# Side-chain recognition between a minibinder and ribosomal protein uS15z

The starting design is a 69-residue minibinder with four helices. It lies against a largely helical face of its target, the small ribosomal subunit protein uS15z from the BOP clade of grasses.

Target sequence: MGRMHSRGKGISSSAIPYKRTPPSWVKTAAADVEEMIMKAAKKGQMPSQIGVVLRDQHGIPLVKSVTGSKILRILKAHGLAPEIPEDLYFLIKKAVAIRKHLERNRKDKDSKFRLILVESRIHRLARYYKRTKKLPPTWKYESTTASTLVA

Starting binder sequence: REALYREIRGKFERDRAGGEYEQLEEQYEDFERDPEGMKALMRLLLPPESVPADFEVMMEVMREMLEEQ

Predicted structure:
């Protein structure tokens, strides 16, 4: 099990190295972590993927404890934040892929069925994010332009 | 009617095997909450004359699969 559930399982027992005492030395390490975040985002990695890479490959369990800011906030500060929430983005990407497949296979009823369900979830999630103000209240999913939202 | 049920039931079961099972209750509630909106979405992809029957059977399939849990 990769999930930790006791005292600071996602944080090492020496969460703060002694040469870099917590408040005074953190700025040097924070800049390194922020650069890693920006490089990963420029490669197209989403915030959840970036967090996994930092945790698995660099031993950084909590970006906020090192940098003082969440990954998404760091990305927003550098203009690299995604326009739409990550889970909505992946649903739209799935819908775009299914529509592209249907252009080549117009009689594939199984894919039409899947697209109906995926788009239903997109509408529900967009309504939720408009209610919680994570999307503009005027935001609208349109199947004809969705491909421009997802690279 | 019976052949349509089997066809649609197979599609839902295939989706469940692919990991969509946890969303079945929420999917049913979305269809129940806004049936005309879902039918409008279906009309973009399916023959319009088949949509009322397809919608009814989809609702029946989801209801039965949820009750079998």
């Amino acid at each position: 099990m990769g999930r930790m559930h006791s005292r600071g399982k996602g944080i090492s027992s020496s969460a703060i190295p002694y040469k870099r005492t917590p408040p005074s030395w953190v700025k040097t390490a924070a800049a390194d972590v922020e650069e890693m975040i920006m490089k990963a985002a420029k490669k197209g990695q989403m915030p959840s993927q970036i967090g996994v890479v930092l945790r698995d490959q660099h031993g950084i369990p909590l970006v906020k404890s090192v940098t003082g800011s969440k990954i998404l906030r760091i990305l927003k500060a550098h203009g690299l934040a995604p326009e739409i929430p990550e889970d909505l983005y992946f649903l739209i990407k799935k819908a775009v892929a299914i529509r592209k497949h249907l252009e080549r296979n117009r009689k594939d009823k199984d894919s039409k069925f899947r697209l109906i369900l995926v788009e239903s979830r997109i509408h529900r999630l967009a309504r939720y994010y408009k209610r919680t103000k994570k999307l503009p209240p005027t935001w609208k999913y349109e199947s004809t332009t969705a491909s421009t939202l997802v690279a | 009617r019976e052949a349509l049920y089997r066809e649609i039931r197979g599609k839902f079961e295939r989706d469940r095997a692919g990991g969509e099972y946890e969303q079945l209750e929420e999917q049913y509630e979305d269809f129940e909450r806004d049936p005309e909106g879902m039918k409008a979405l279906m009309r973009l992809l399916l023959p319009p004359e088949s949509v009322p029957a397809d919608f009814e059977v989809m609702m029946e399939v989801m209801r039965e699969m949820l009750e079998e849990q």

The middle of the site is hydrophobic. Binder Phe12 and Met58 rest on target Phe113, binder Phe31 meets target Leu117, and binder Met42, Leu45 and Leu46 gather around target Ile116. Charged pairs lie on either side: binder Lys11 and Arg14 with target Asp110, and binder Glu26 and Asp30 with target Arg124. Throughout, residues numbered above 69 belong to the target and the rest to the binder.

Every structure and every effect on binding described here comes from computation, not experiment. Each candidate is built on the running best, and its substitutions carry forward only if it ranks better.

## 1. M42F

M42F ranks worse than the starting design. Met42, in the third helix, lies against target Ile116, whereas the phenylalanine variant cannot be placed with confidence. A rigid ring may fit poorly where a flexible chain sits, though there are no reliable new contacts to confirm this.

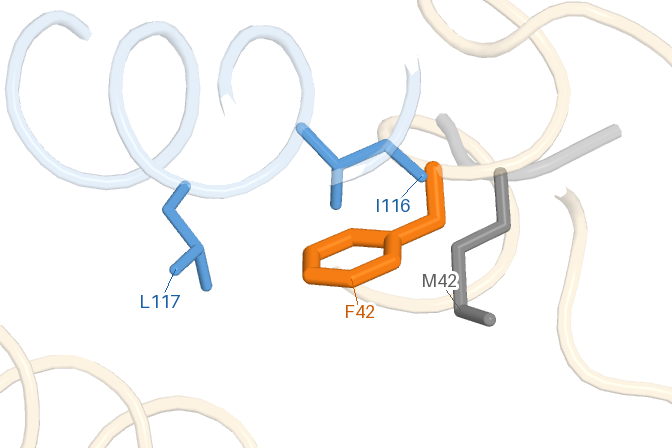
M42F laid onto the earlier pose near target Ile116 and Leu117, with the old side chain gray, the new one orange and target residues blue. Dashes in these pictures mark polar contacts in a single prediction; the description keeps to bonds found in a majority of the models.

## 2. L45Y

L45Y comes out far ahead in the prediction and is carried forward. Leu45 touches target Leu115 and Ile116 and has a backbone hydrogen bond with Lys112. Tyrosine keeps these contacts and extends to target Arg99 and Glu119, lying against both and hydrogen bonding to each. Nearby, binder Leu41 gains contact with Ile116 and Ser120.

Tyrosine appears well suited to this border between nonpolar and charged surface, since its ring can cover hydrocarbon while its hydroxyl both donates and accepts hydrogen bonds.

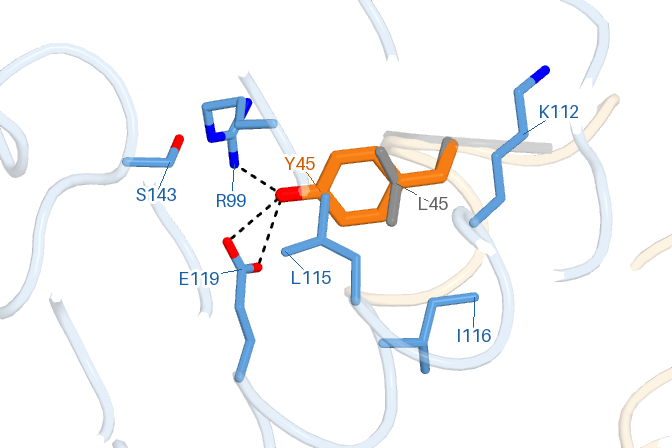
L45Y among target Arg99, Lys112, Leu115, Ile116 and Glu119.

## 3. F12L

With F12L, the candidate falls behind the running best in the prediction. Phe12, in the first helix, spans target Phe113 and Leu117, while leucine only grazes Leu117. Binder Lys11 also loses contact with Phe113. The smaller side chain probably leaves the hydrophobic center less well covered, and a new salt bridge from binder Glu20 to Arg114 does not make up the difference.

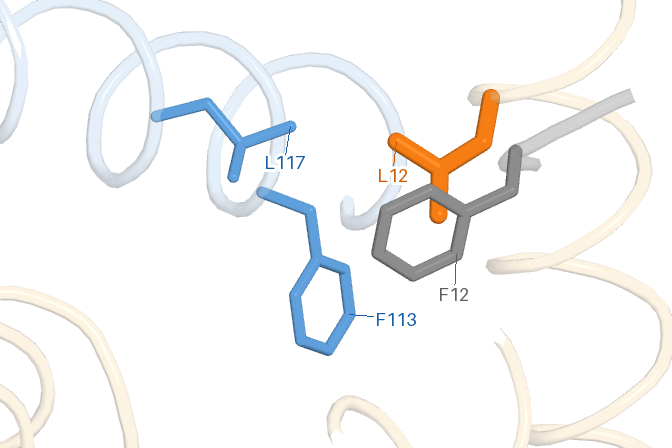
F12L beside target Phe113 and Leu117.

## 4. E20N and L41F

Together, E20N and L41F rank far worse. In the running best, Glu20 forms a salt bridge from a loop to target Lys94, and Leu41 fits against Ile116, Glu119 and Ser120. The candidate yields no trustworthy arrangement of the complex. Lost charge, added bulk or both could be responsible.

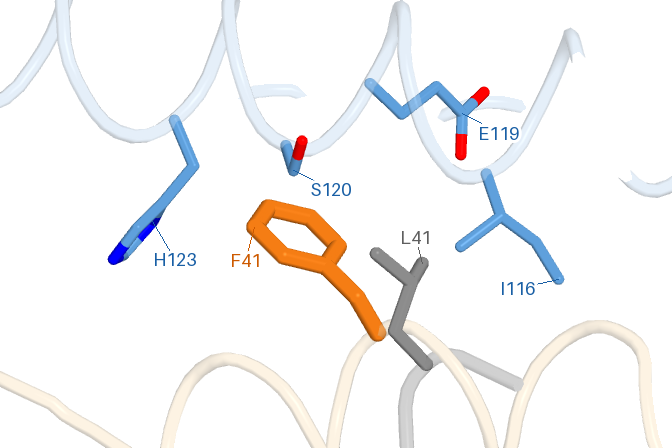
L41F with target Ile116, Glu119, Ser120 and His123.

## 5. D15F

D15F ranks better and joins L45Y in the running best. Asp15 forms a salt bridge with target Arg114; phenylalanine trades it for packing across Asp110, Phe113, Arg114 and Leu117. Binder Glu20 switches from Lys94 to Arg114, Gln27 replaces Asp30 as a hydrogen-bond partner of Ser120, and Tyr45 loses its packing against Lys112.

The likely benefit is wider coverage of the hydrophobic center. Giving up the aspartate may cost little because another carboxylate takes over its partner.

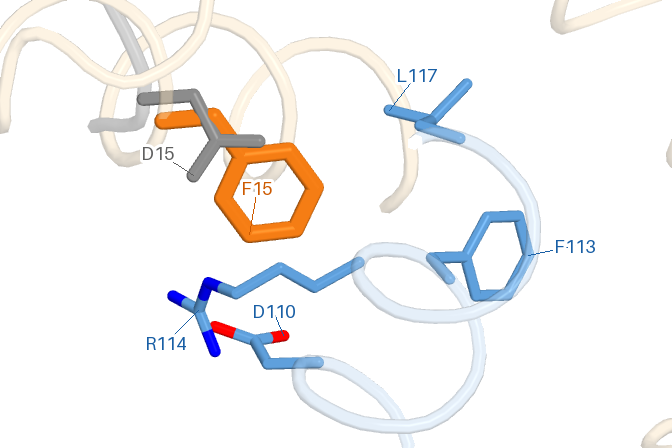
D15F against target Asp110, Phe113, Arg114 and Leu117.

## 6. E20D and M42I

The pairing of E20D with M42I comes out behind in the prediction. Asp20 preserves the glutamate's packing and salt bridge with target Arg114 and adds a backbone hydrogen bond. Ile42, however, scarcely reaches Ile116, on which methionine rests. Elsewhere some packing is gained, but the salt bridges from binder Glu7 to Lys109 and from Asp30 to Arg127 disappear. Poorer coverage of Ile116 is a plausible cause, although neither substitution is tested alone.

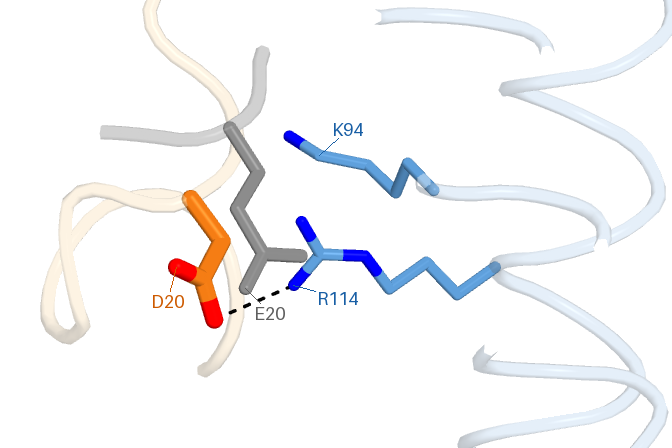
E20D near target Lys94 and Arg114.

## 7. Q23E and D30E

Q23E with D30E leaves the ranking about the same, so neither is kept. Gln23 only brushes target Arg121, and Glu23 finds no lasting partner. Asp30 pairs with both Arg124 and Arg127; the longer Glu30 still lies against Arg124 but pairs only with Arg127. Extra negative charge near these arginines seems to offer little when it forms no additional pair.

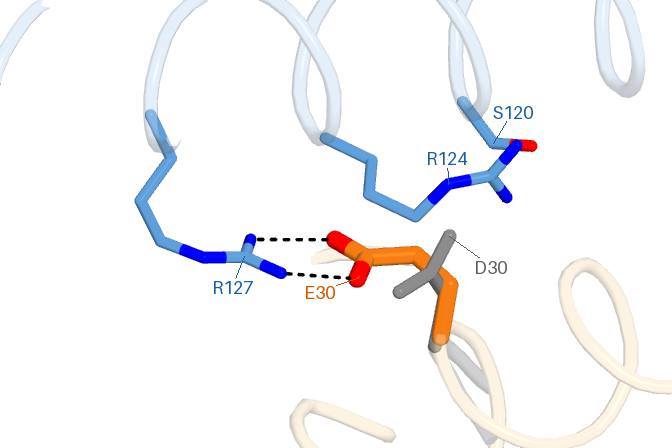
D30E with target Ser120, Arg124 and Arg127.

## 8. Q27D

Q27D comes out about level with the running best and is set aside. Gln27, in the second helix, touches target Leu117 and hydrogen bonds to Ser120. Aspartate instead forms salt bridges with Arg121 and Arg124, while binder Glu26 and Glu29 lose theirs with Arg124. The neighboring acids may be competing for one arginine, so that new pairs largely replace old ones.

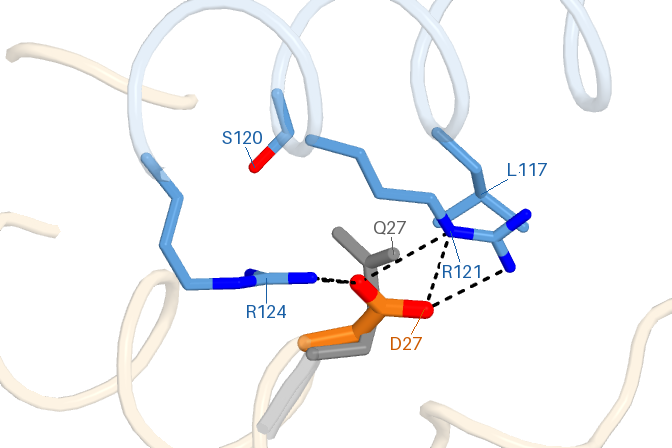
Q27D among target Leu117, Ser120, Arg121 and Arg124.

## 9. K11I

The ranking hardly moves with K11I, and lysine stays. Lys11 pairs with target Asp110 and leans on Phe113. Isoleucine gives up the salt bridge but lies against Lys109, Asp110 and Phe113. Broader packing apparently offsets the lost charge, perhaps helped by binder Arg14 also serving Asp110.

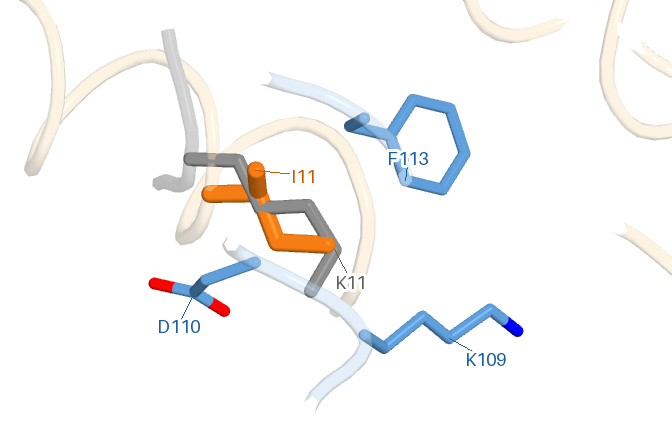
K11I beside target Lys109, Asp110 and Phe113.

## 10. E26Q

E26Q ranks about even with the running best and is not adopted. Glu26 rests against target Arg124 and forms a salt bridge with it. Glutamine retains the packing, with a backbone hydrogen bond to Arg124 and a hydrogen bond to Arg121. A neutral polar group seems an adequate stand-in for the acid here.

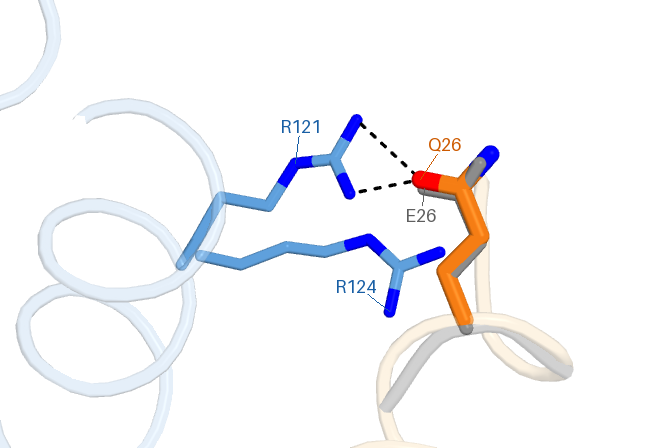
E26Q with target Arg121 and Arg124.

## 11. M38N

M38N makes no clear difference in the prediction, so methionine remains. Met38 has only glancing contact with target Ser120, whereas asparagine hydrogen bonds to it, as does binder Asp30 in this candidate. Meanwhile, Glu26 and Glu29 lose their salt bridges to Arg124. The polar gains and losses may simply cancel.

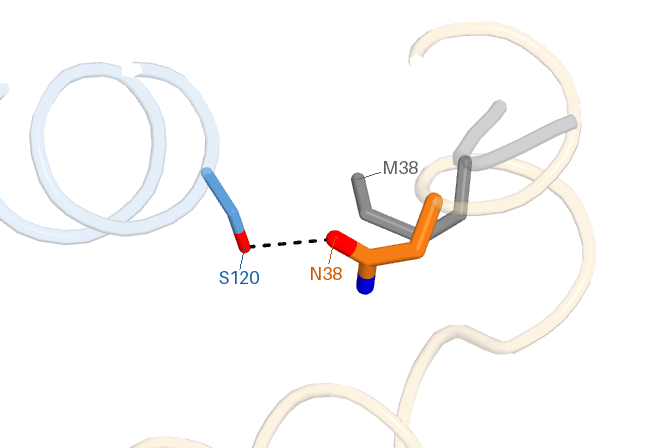
M38N next to target Ser120.

## 12. Y45S

Y45S comes out far behind in the prediction. Tyr45 hydrogen bonds to target Arg99 and Glu119 and packs against them, as well as against Leu115 and Ile116. Serine retains only the Ile116 contact. Both residues carry a hydroxyl, but serine presumably lacks the reach to deliver it to the charged pair and the bulk to cover the surface along the way.

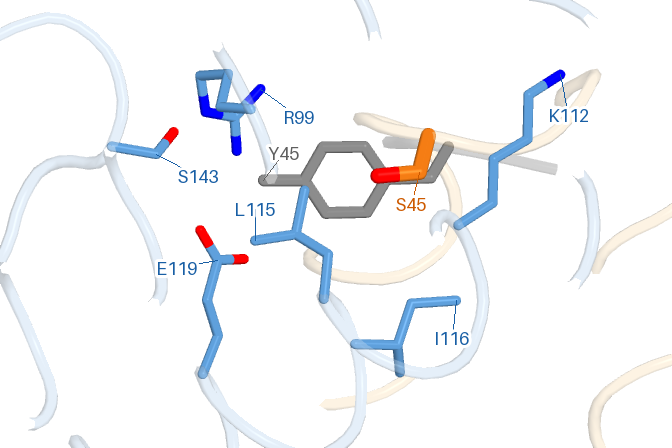
Y45S among target Arg99, Leu115, Ile116 and Glu119.

## 13. Y45F and L46F

The candidate carrying Y45F and L46F ranks far worse. Phe45 lies against target Arg99, Leu102, Lys112 and Leu115, but without a hydroxyl it loses the hydrogen bonds to Arg99 and Glu119. In the adjoining loop, Phe46 keeps leucine's contacts with Lys112 and Phe113. Neither new ring packs against Ile116, as both earlier side chains do.

The result fits a role for the tyrosine hydroxyl, although a poorly fitting ring at position 46 could also account for it.

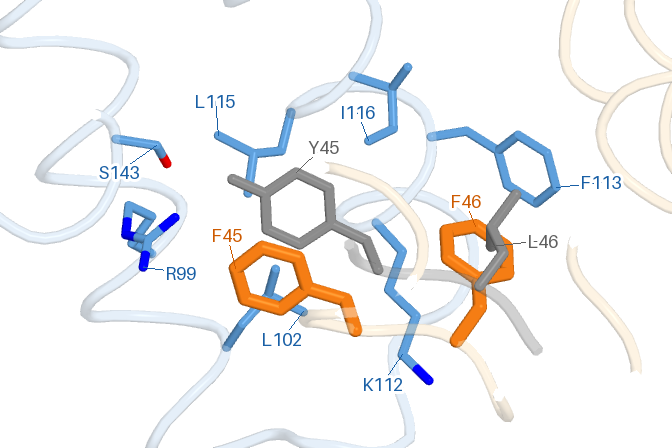
Y45F and L46F with target Arg99, Leu102, Lys112, Phe113, Leu115 and Ile116.

## 14. R14E and E20P

Combining R14E and E20P puts the candidate far behind in the prediction. Arg14 ordinarily pairs with target Asp110, and Glu20 with Arg114; the variant's placement is too uncertain to assign new contacts. Glutamate at position 14 would face a like charge, while proline removes an acid and restricts the loop backbone. Either could disrupt recognition.

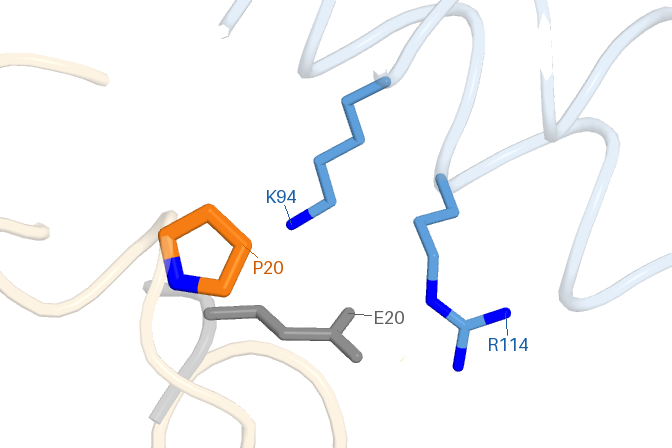
E20P laid onto the earlier design's pose near target Lys94 and Arg114.

## 15. I8G and F31Y

I8G together with F31Y ranks far worse. Both original residues cover the hydrophobic center, Ile8 at target Phe113 and Phe31 at Leu117, and no dependable model of the new complex emerges. Glycine removes a packing side chain and tends to destabilize helices, while tyrosine may push a hydroxyl into nonpolar surroundings. Their effects cannot be separated here.

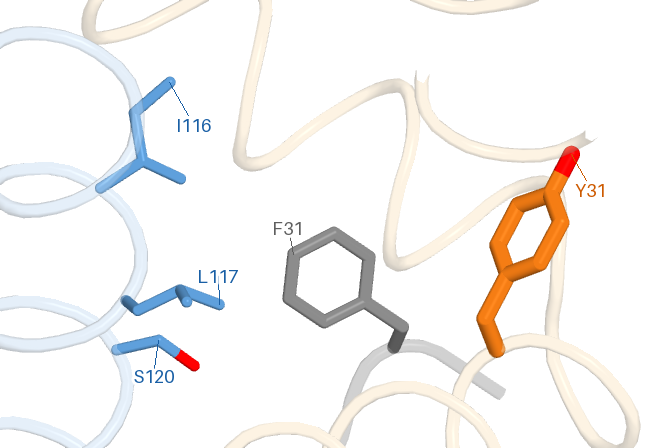
F31Y near target Ile116, Leu117 and Ser120.

## 16. L41K and M42I

The prediction places L41K with M42I far behind the running best. Leu41 contacts target Ile116, Glu119 and Ser120, but lysine leaves all of them for His123 and forms no salt bridge with Glu119. Ile42 here maintains methionine's contact with Ile116. The contacts therefore suggest lost packing at position 41, though a contribution from M42I cannot be excluded.

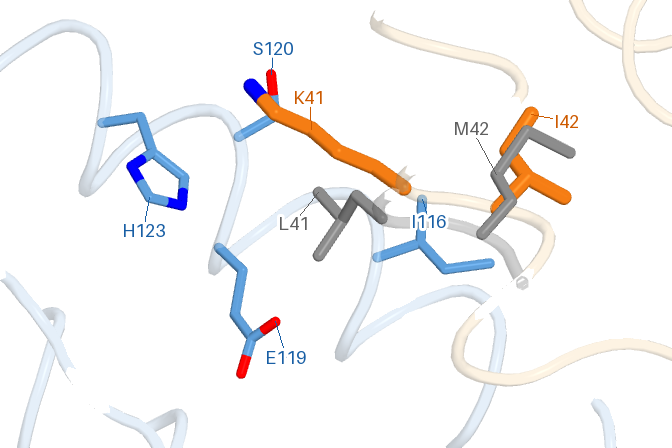
L41K and M42I with target Ile116, Glu119, Ser120 and His123.

## 17. Y21L and Q27D

Y21L with Q27D comes out ahead in the prediction, and both are carried forward. The loop residue Tyr21 rests on target Leu117, while leucine only skims Leu117 and Arg121. Asp27 loses glutamine's hydrogen bond to Ser120 but keeps contact with Leu117, lies against Arg121 and forms salt bridges with Arg121 and Arg124. Binder Gln23 gains a hydrogen bond to Arg124 as Glu26 and Glu29 lose their salt bridges to it.

Because Q27D alone is neutral on the same running best, Y21L makes the difference in this setting. The smaller residue may let Asp27 settle more closely against the target. Whether Y21L would help without the aspartate is untested.

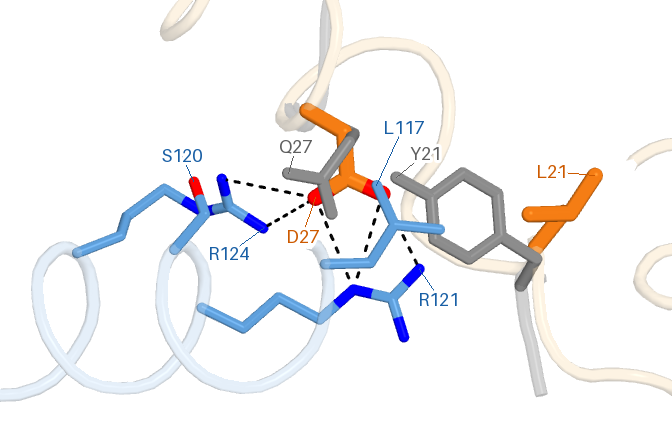
Y21L and Q27D among target Leu117, Ser120, Arg121 and Arg124.

## 18. E20H

E20H ranks about the same as the running best, which keeps its glutamate. Histidine preserves the packing against target Arg114 and the backbone hydrogen bond with Arg121, and it replaces the salt bridge to Arg114 with a hydrogen bond. A full negative charge appears dispensable here when a polar side chain maintains these contacts.

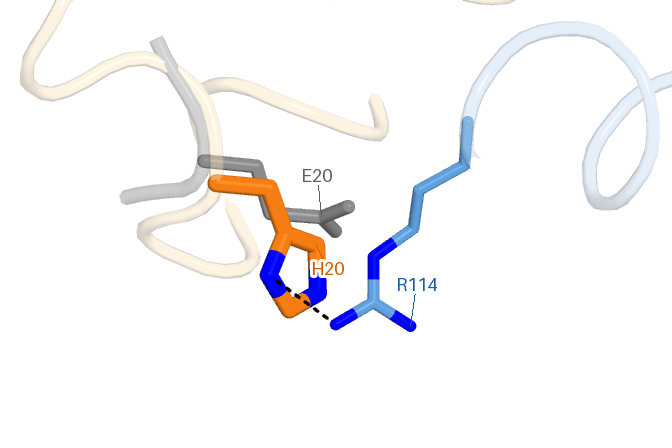
E20H beside target Arg114.

## The best design and what the target favors

Candidate 17 is the best of the series. It carries D15F, Y21L, Q27D and L45Y, has a confidently predicted interface, and ranks far better than the starting design.

Final binder sequence: REALYREIRGKFERFRAGGELEQLEEDYEDFERDPEGMKALMRLYLPPESVPADFEVMMEVMREMLEEQ

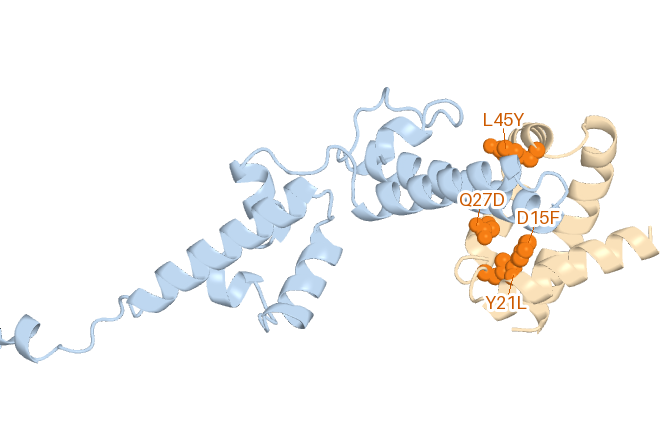
The whole final complex, with the target pale blue, the binder pale orange and the side chains that differ from the start as orange spheres.

The predictions favor broad nonpolar coverage of target Phe113, Ile116 and Leu117. Phenylalanine is preferred over leucine at binder position 12 and over aspartate at 15, with Ile8, Phe31 and Met58 covering more of the same patch. Around Ile116, the aliphatic set of Leu41, Met42 and Leu46 fares best. At position 45, tyrosine gives the largest predicted gain, apparently by combining a packing ring with a hydroxyl that reaches target Arg99 and Glu119.

Around this center, the predictions favor complementary polar groups: Arg14 facing target Asp110, glutamate or histidine at position 20 facing Arg114, and Asp27 and Asp30 facing Arg121, Arg124 and Arg127. Asp27 comes out ahead when accompanied by Leu21. Binder positions 11, 23, 26, 30 and 38 tolerate the alternatives tried, and a new salt bridge seems to add little if it displaces another.

The predictions disfavor smaller side chains at positions 12 and 45 and phenylalanine at 42. Paired substitutions add less certain warnings against a ring or charge at 41, isoleucine at 42, a ring at 46, loss of the hydroxyl at 45, an added hydroxyl at 31, glycine at 8, charge reversal at 14, and proline, asparagine or aspartate at 20.